# Reading a Nanobody Interface, One Replacement at a Time

Target, a DUF4375 domain-containing protein from Actinoplanes: MADRDVLRDVWNRACEDEGTGVGDRHLSALLLVDGMVQNGGPNHAADSCEPGQIAAAAAAARYFGMGDLAALIEELPTAASDSGDENAEDRLSAAYHRLMPDGERLDAAFAARYDAAPEDFDPVES

Starting binder, a nanobody of 126 residues: QVQLVESGGGLVQPGGSLRLSCAASGSDIFFKIMGWYRQAPGKQRELVAHINNKGLGFYADSVKGRFTISRDNAKNTVYLQMNSLKPEDTAVYYCNEVTGASGFGFLGGGLEYKSWGQGTQVTVSS

A model of the two together, with the target as the first chain:
Amino acid sequence: MADRDVLRDVWNRACEDEGTGVGDRHLSALLLVDGMVQNGGPNHAADSCEPGQIAAAAAAARYFGMGDLAALIEELPTAASDSGDENAEDRLSAAYHRLMPDGERLDAAFAARYDAAPEDFDPVES
Amino acid sequence: QVQLVESGGGLVQPGGSLRLSCAASGSDIFFKIMGWYRQAPGKQRELVAHINNKGLGFYADSVKGRFTISRDNAKNTVYLQMNSLKPEDTAVYYCNEVTGASGFGFLGGGLEYKSWGQGTQVTVSS
Repeated sequence: MADRDVLRDVWNRACEDEGTGVGDRHLSALLLVDGMVQNGGPNHAADSCEPGQIAAAAAAARYFGMGDLAALIEELPTAASDSGDENAEDRLSAAYHRLMPDGERLDAAFAARYDAAPEDFDPVES
Repeated sequence: QVQLVESGGGLVQPGGSLRLSCAASGSDIFFKIMGWYRQAPGKQRELVAHINNKGLGFYADSVKGRFTISRDNAKNTVYLQMNSLKPEDTAVYYCNEVTGASGFGFLGGGLEYKSWGQGTQVTVSS
């Protein structure tokens, strides 16, 4: 099982968009969109992220074994300010909170994937 | 069980600055959404700012442009830089985890999900 210091360093690198492994790229993509939802809800994410970033985050959620989250991420554009769906923000907020009430699920999914496929991530130098 | 210790408060004149610190121990916080709350005498505790797991901050309208939330995951610490302080900023300031549903972009916000620390008093008085 990977050291928590190693996992923290990989996480921090992903926050800076710096890793090059497939796992690094997925973590960065998911952190962007999940972070926008956690900051300002589905509307904020839909208005702030490009369609390609939404698609990459959904692919990343699947990579981390969170297919339910991936499907929900694909729905985020319906919460955009110009979408015309007045109920999307409330509906997607409730659904997102149910799946991701805090950061624990993402941390666990990341740790599990790192343990299963550490070669998907760039080496961590001391 | 995460222990959170707030510090950095004090007495300052209007227009002054303070930097608050929230040191976490007992568990990592790098994957958590963290927030600063405040409670003035006779008022409910309110969220002032939160920072997502990618390190991006989000703010209440009353503090935008004056307060900056940041995190240093290597030190397991969250900060609140408060500039251009006003008498209405007088309160006890607390840090805690922010659940997804309690962010500024979500309906309903819980303030009682986790235990609270002692807080740090900020007093702005001429």

Every structure and every binding effect described here is computed, not measured in a laboratory. Whether any of these nanobodies really binds is unknown.

The modelled site on the target is mostly helical. It mixes nonpolar side chains (L7, W11, L31, L32) with charged ones (R4, R8, E104, D107) and polar ones (N12, Q38, N39), and a loop adds P101 and D102. Residue numbers run sequentially along each chain, so the nanobody numbers do not follow an antibody scheme.

In the starting model, the binder's CDR1 supplies two aromatic side chains. F30 packs against the target's R4, L7, R8 and W11, and F31 against W11, G103, E104 and D107. Beside them, the binder's D28 pairs with the target's R4, and K32 with E104. CDR2 covers another part of the site: H50, N52 and F58 meet the target's N39, while K54 reaches C15, L31 and L32. CDR3 contributes less, chiefly a backbone hydrogen bond from G100 to P101.

Each variant below is compared with the parent, meaning the best design at that point. Try answering each question before reading on.

## 1. F30→S with F58→T

You are deciding whether to order a variant in which two binder phenylalanines, F30 in CDR1 and F58 in CDR2, become serine and threonine. Does it bind the target better or worse than the parent?

Prediction: worse, with a large drop in binding. The parent stays as it was. F30 had packed on the target's R4, L7, R8 and W11, with a backbone hydrogen bond to W11, and F58 had packed on N39. The variant's model never settles on a reliable placement, so its new contacts cannot be read. Two large aromatic side chains have become small polar ones, and lost packing is a likely reason, though the pair cannot be separated.

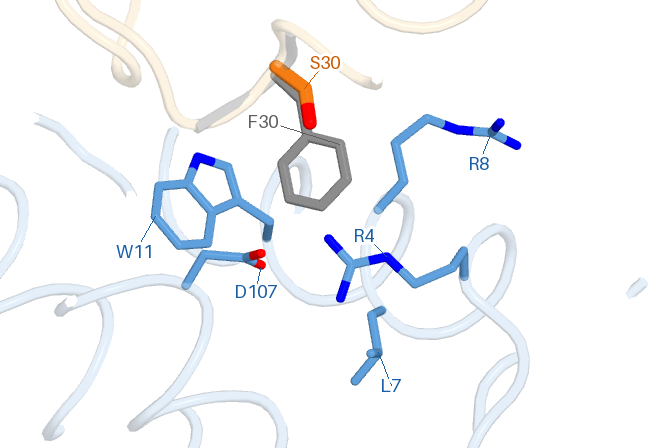
F30→S laid onto the earlier design's pose, near target residues R4, L7, R8, W11 and D107, with the old side chain gray, the new one orange and the target blue. Throughout, dashed lines are the polar contacts of just the one model drawn; only those that persist from model to model count as bonds in the text.

## 2. L107→Y

L107 lies in the binder's CDR3. How does binding shift, if at all, when it becomes tyrosine?

Prediction: it shifts downward, and by a lot. The parent is kept. L107 had no steady contact with the target, so no obvious interaction is given up. The model of the variant is again too uncertain to show what Y107 would touch. The contacts therefore don't explain the result; a residue away from the interface can still matter to the prediction.

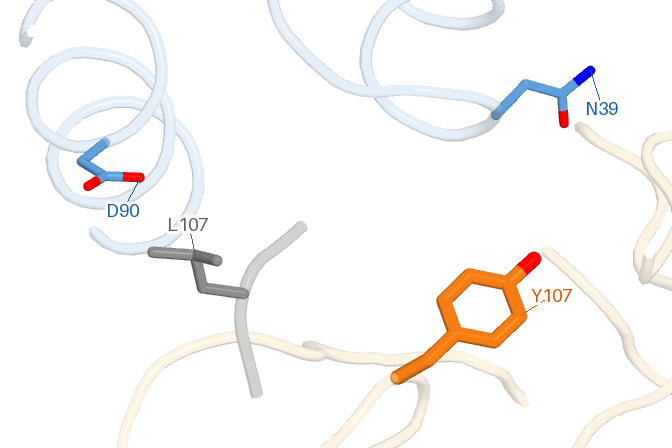
L107→Y laid onto the earlier design's pose, with target residues N39 and D90.

## 3. D28→S with F58→W

This variant changes the binder's D28 in CDR1 to serine and F58 in CDR2 to tryptophan. Is it a tighter or a looser binder than the parent?

Prediction: looser. The parent carries on unchanged. D28 had formed a salt bridge with the target's R4, while S28 has no steady partner. W58 keeps the packing on N39 and adds G40 and H44, but the binder also sits differently on the target. Losing a negative charge opposite R4 is a plausible cost, although the second replacement and the altered pose leave that unproven.

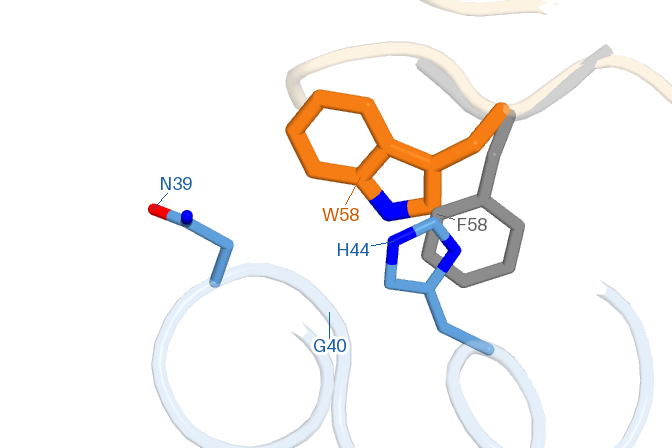
F58→W, with the old binder laid onto the new pose, near target residues N39, G40 and H44.

## 4. K54→Y

K54 is in the binder's CDR2. If tyrosine takes its place, in which direction does binding to the target change?

Prediction: upward; binding improves. Y54 joins the parent. K54 had packed on the target's C15, L31 and L32 and hydrogen-bonded to the backbone of C15. Y54 keeps the packing and gives up the hydrogen bond. With two leucines beneath it, an aromatic ring probably suits this spot better than a charged chain.

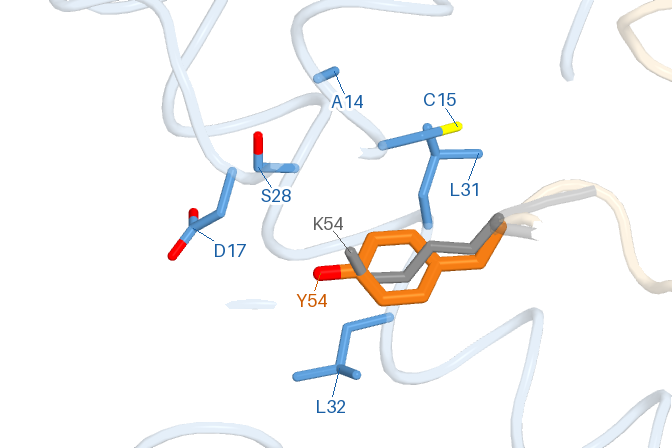
K54→Y beside target residues A14, C15, D17, S28, L31 and L32.

## 5. L56→M

Next door in CDR2, the binder's L56 becomes methionine. Would you expect this variant to bind better or worse than the parent?

Prediction: better; binding improves. M56 is carried forward. In the parent, L56 packs on the target's M36. M56 does the same and also makes a backbone hydrogen bond to N39. Both side chains are nonpolar, so the greasy contact survives, and the added bond is a reasonable explanation for the gain.

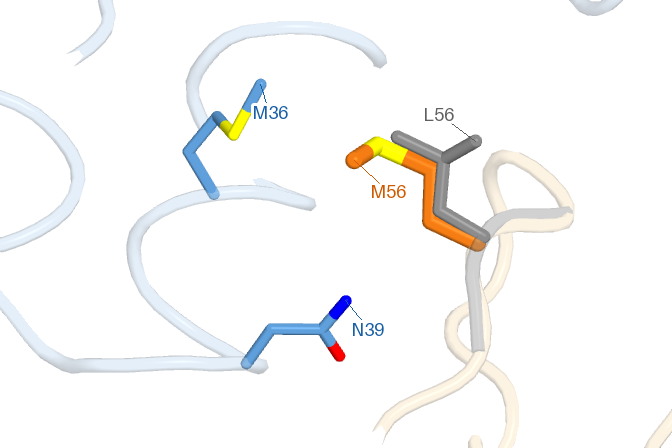
L56→M beside target residues M36 and N39.

## 6. L107→Y, in the updated parent

The parent now carries Y54 and M56. How does binding shift, if at all, when the binder's L107 in CDR3 becomes tyrosine in this setting?

Prediction: it shifts downward. L107 is retained. The old leucine had no steady target contact, and Y107 only grazes Q38. Elsewhere, the binder's N52 loses its packing on the target's N39. One slight new touch probably doesn't repay that loss, though why a change at 107 should disturb N52 is not clear from the contacts.

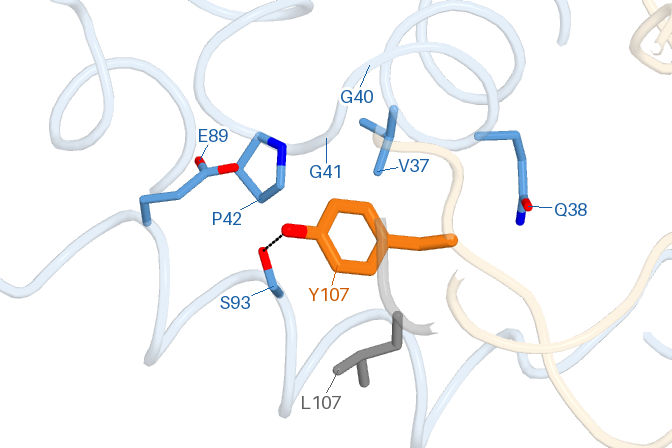
L107→Y, with the old binder laid onto the new pose, near target residues V37, Q38, G40, G41, P42, E89 and S93.

## 7. F30→Y with Y54→F

Here the binder's F30 in CDR1 gains a hydroxyl group, and Y54 in CDR2 loses one. Relative to the parent, is the variant tighter or looser?

Prediction: looser, by a large margin. Neither replacement is kept. F30 had packed on the target's R4, L7, R8 and W11 and held a backbone hydrogen bond to W11. Y30 gains hydrogen bonds to R4 and D107, but loses the L7 packing and the backbone bond. F54 packs on C15, L31 and L32 just as Y54 did. The visible losses are at position 30, where added polarity may fit poorly, but the pair was never split.

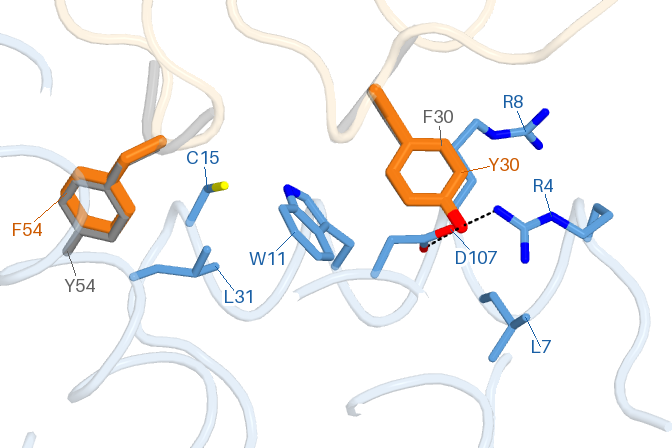
F30→Y and Y54→F beside target residues R4, L7, R8, W11, C15, L31 and D107.

## 8. F104→R

F104 sits in the binder's CDR3. What is the direction of any change in binding when it becomes arginine?

Prediction: downward; binding deteriorates. F104 remains in the parent. The phenylalanine had no steady target contact, whereas R104 forms a salt bridge with the target's D90. Judged by that contact alone, the variant should have gained, so the contacts do not account for the result. A new salt bridge is no guarantee of a better prediction.

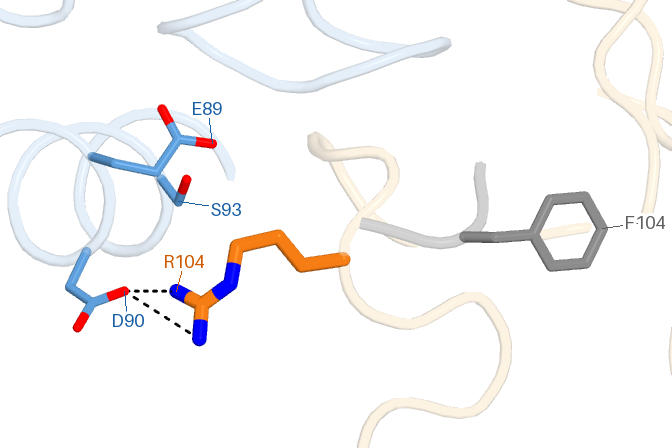
F104→R, with the old binder laid onto the new pose, near target residues E89, D90 and S93.

## 9. H50→F with N52→G

Two polar CDR2 residues of the binder change together: H50 to phenylalanine and N52 to glycine. Would you order this variant expecting better binding than the parent, or worse?

Prediction: worse, and the drop is large. The parent stands. H50 had packed on the target's N39 and hydrogen-bonded to it; F50 keeps only the packing. N52 had hydrogen-bonded to N39 and to the backbone of G35, while packing on both; G52 merely brushes N39. The likely problem is lost polarity opposite a polar asparagine, with the blame unassigned between the two positions.

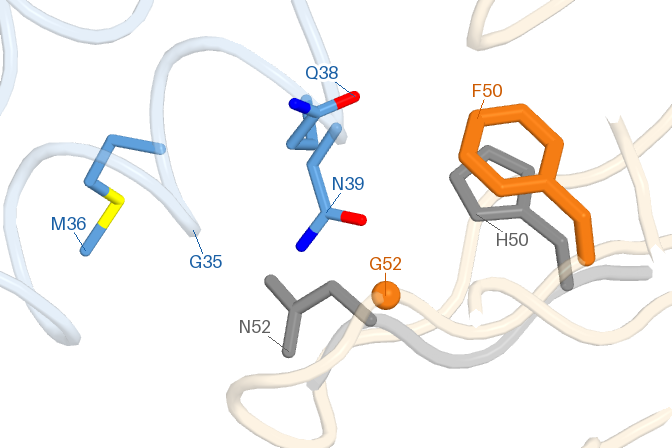
N52→G and H50→F beside target residues G35, M36, Q38 and N39.

## 10. F31→T with F104→R

This variant replaces the binder's F31 in CDR1 with threonine and F104 in CDR3 with arginine. How, if at all, does binding shift?

Prediction: it shifts downward, far below the parent, which keeps both phenylalanines. F31 had packed on the target's W11, G103, E104 and D107. T31 holds on to W11 and D107, adding a hydrogen bond to D107. R104 gains a hydrogen bond to N43 where F104 had no steady contact. F104→R alone was also predicted to weaken binding, so it may contribute here, but this pair doesn't show how much each replacement costs.

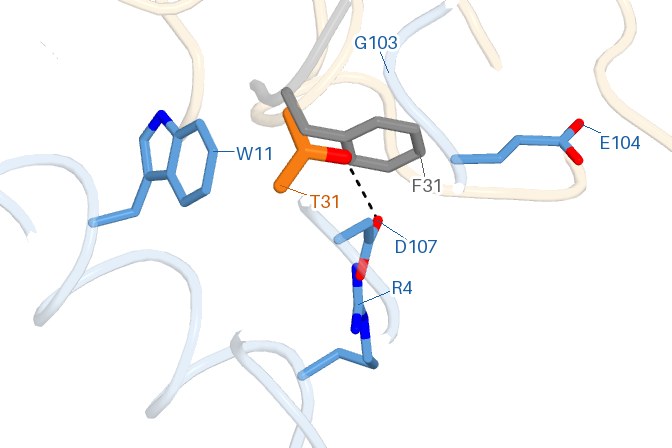
F31→T beside target residues R4, W11, G103, E104 and D107.

## 11. G57→P with L107→Y

The binder's G57 in CDR2 becomes proline while L107 in CDR3 becomes tyrosine. Is the result a tighter or a looser binder than the parent?

Prediction: tighter. P57 and Y107 both enter the parent. G57 had only skimmed the target's N39; P57 makes a backbone hydrogen bond to it. Y107, like L107 before it, has no steady target contact. There are losses too: H50 gives up its hydrogen bond to N39, and N52 its packing on G35 and N39. The contacts thus explain the gain only in part. Since L107→Y alone was predicted to weaken binding in two earlier parents, its partner or the combination probably matters.

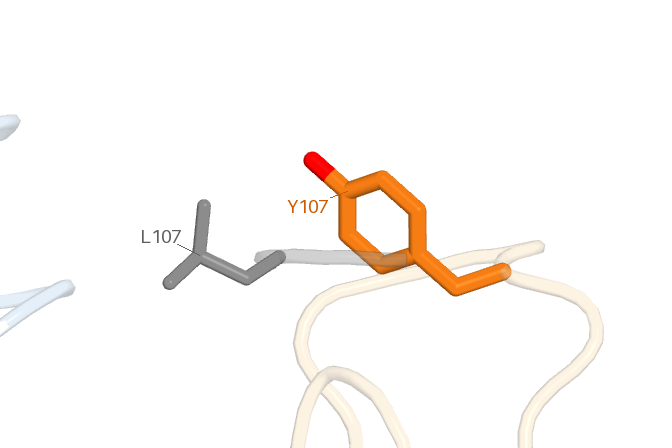
L107→Y, with the old binder laid onto the new pose and no target residue close enough to be drawn.

## 12. P57→S

Now the binder's P57 in CDR2 is replaced by serine, with everything else left alone. Which way does binding move, if it moves?

Prediction: downward; binding deteriorates. P57 stays in the parent. Its backbone hydrogen bond to the target's N39 disappears, and S57 makes only marginal contact with that residue. Because this is a single replacement, the predicted loss belongs to position 57. The missing backbone bond is the likeliest reason, and the serine's own polarity does not make up for it.

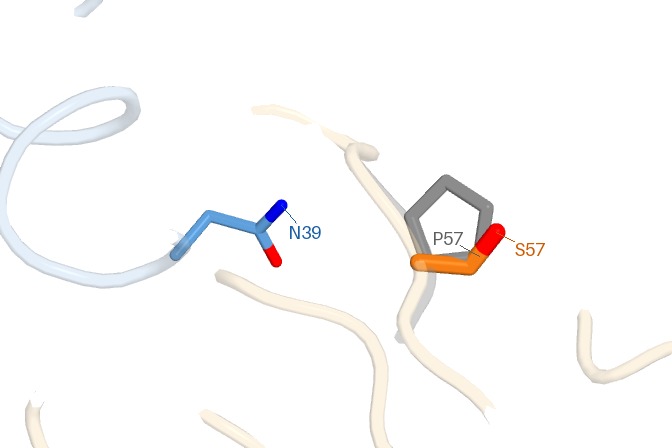
P57→S beside target residue N39.

## 13. F31→T with F58→N

Two binder phenylalanines change: F31 in CDR1 to threonine and F58 in CDR2 to asparagine. Does this variant bind better or worse than the parent?

Prediction: better; binding improves. T31 and N58 are both adopted. F31 had packed on the target's W11, G103, E104 and D107. T31 keeps W11 and D107 and adds a hydrogen bond to D107. F58 had little more than a glancing contact with N39, whereas N58 hydrogen-bonds to both its side chain and its backbone. Polar groups facing polar partners plausibly explain the gain, shared between the two. One blemish is that the binder's D28 now lies near D107, which has the same charge.

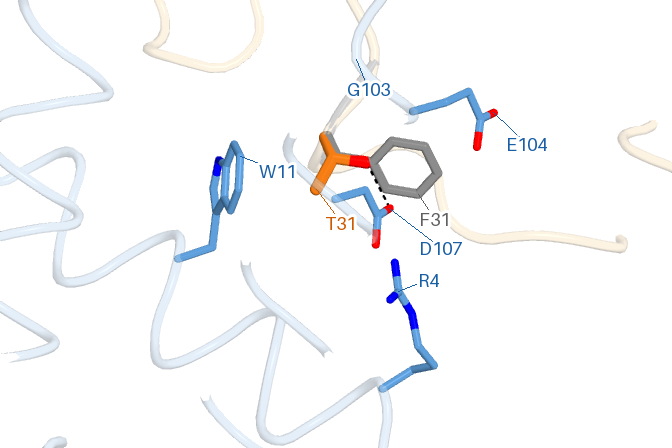
F31→T beside target residues R4, W11, G103, E104 and D107.

## 14. F30→D with M56→L

In this variant the binder's F30 in CDR1 becomes aspartate, and M56 in CDR2 becomes leucine. What shift in binding, if any, would you expect?

Prediction: a large shift downward. F30 and M56 remain. F30 had packed on the target's R4, L7, R8 and W11 with a backbone hydrogen bond to W11, and M56 on G35, M36 and N39. No dependable placement emerges for the variant, so its contacts can't be compared. A small charged side chain is a poor substitute for an aromatic one against L7 and W11, which may be much of the trouble, but M56→L changed too.

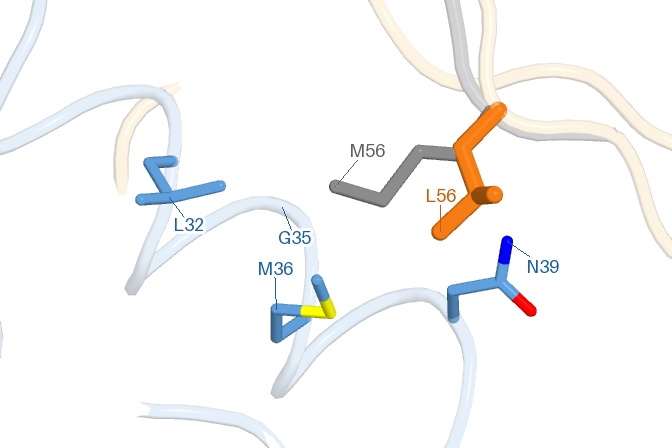
M56→L laid onto the earlier design's pose, near target residues L32, G35, M36 and N39.

## 15. F106→Y

The binder's F106 is in CDR3. With tyrosine there instead, is the variant tighter or looser than the parent?

Prediction: neither; affinity roughly matches the parent's, and F106 is retained. F106 had packed on the target's Q38, while Y106 has no steady contact. The salt bridge between the binder's K32 and the target's E104 also goes missing. Such losses might have been expected to lower the predicted affinity, so the contacts leave the even result unexplained.

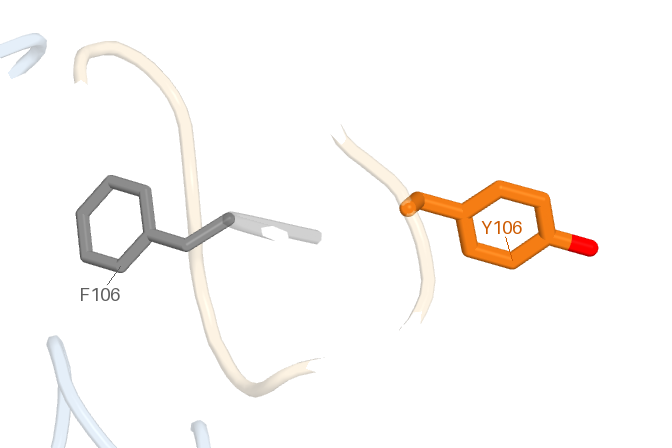
F106→Y, with the old binder laid onto the new pose and no target residue close enough to be drawn.

## 16. F30→L with P57→L

Leucine replaces two binder residues at once, F30 in CDR1 and P57 in CDR2. In which direction, if any, does binding change?

Prediction: downward, and steeply. The parent keeps F30 and P57. F30 had packed on the target's R4, L7, R8 and W11, and both residues had made backbone hydrogen bonds, F30 to W11 and P57 to N39. The variant yields no trustworthy pose. L30 is still nonpolar, so losing the aromatic ring may be what hurts there, but P57→L could be just as responsible.

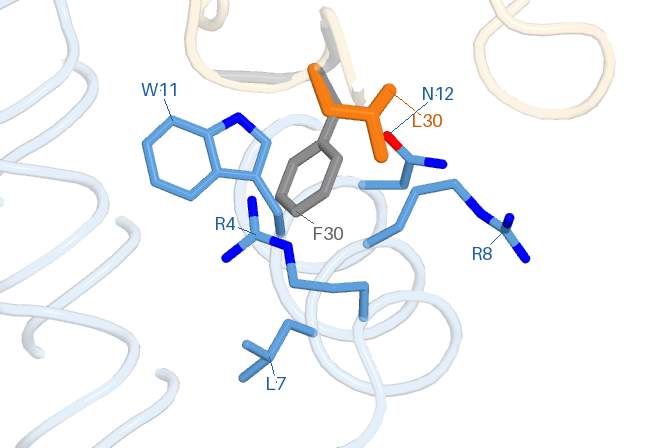
F30→L laid onto the earlier design's pose, near target residues R4, L7, R8, W11 and N12.

## 17. M56→Q

The binder's M56 in CDR2 becomes glutamine, a side chain of similar length but polar. Is the variant better or worse than the parent?

Prediction: worse; binding drops. M56 is kept. It had packed on the target's G35, M36 and N39, and Q56 stays near all three with only faint contact. This single replacement isolates the position, and the probable reason is that a polar side chain is less at home against M36.

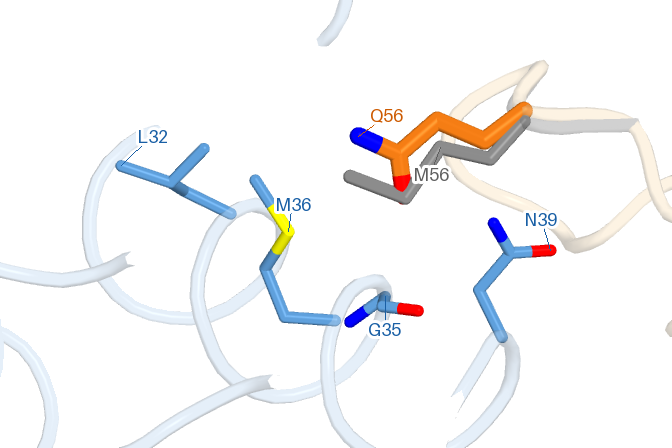
M56→Q beside target residues L32, G35, M36 and N39.

## The finished design

The best design is the parent left standing after the last comparison. It carries Y54, M56, P57, Y107, T31 and N58, and is predicted to bind far better than the starting nanobody.

Final binder: QVQLVESGGGLVQPGGSLRLSCAASGSDIFTKIMGWYRQAPGKQRELVAHINNYGMPNYADSVKGRFTISRDNAKNTVYLQMNSLKPEDTAVYYCNEVTGASGFGFYGGGLEYKSWGQGTQVTVSS

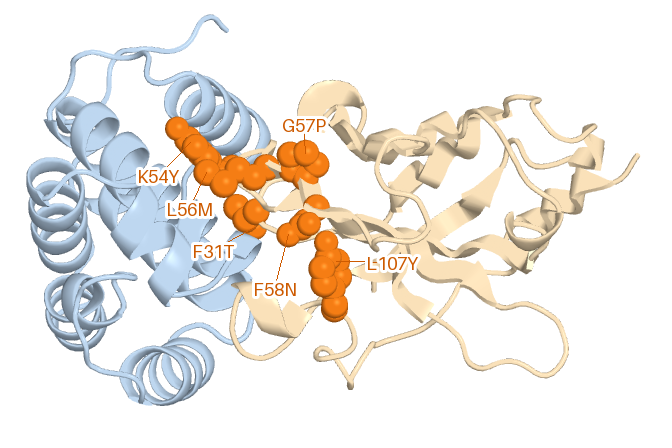
The whole final complex, with the target pale blue, the binder pale orange and the side chains that differ from the start shown as orange spheres.

## What this target wants from a binder

The predictions favor an aromatic anchor at binder position 30, set against the target's R4, L7, R8 and W11. Serine, tyrosine, aspartate and leucine all came with large predicted losses, so phenylalanine is the safe choice. Each arrived with a second replacement, however, so the cost of position 30 alone remains unknown.

CDR2 gives the clearest lessons. Position 54 favors tyrosine over lysine against C15, L31 and L32. Position 56 favors a nonpolar side chain near M36, with methionine ahead of both leucine and glutamine in single replacements. At 57, proline is preferred to serine, alongside a backbone hydrogen bond to N39. At 58, asparagine suits the polar N39, though its gain was shared with T31. H50 and N52 are best not stripped of their polar groups together.

Around the charged residues, an acidic residue at 28 can pair with R4 and a basic one at 32 with E104. The support is modest: D28 was lost only alongside another change, and the K32 pairing vanished once without a predicted penalty. Threonine at 31 works in the final setting, with a hydrogen bond to D107.

CDR3 calls for caution. Arginine at 104 is best avoided, even though it finds polar partners. Tyrosine at 107 looks unfavorable without proline at 57 and acceptable with it, which is a reminder to judge a replacement in the design that will carry it. Most of all, count what a new contact displaces: several variants gained a bond and were still predicted to bind less well.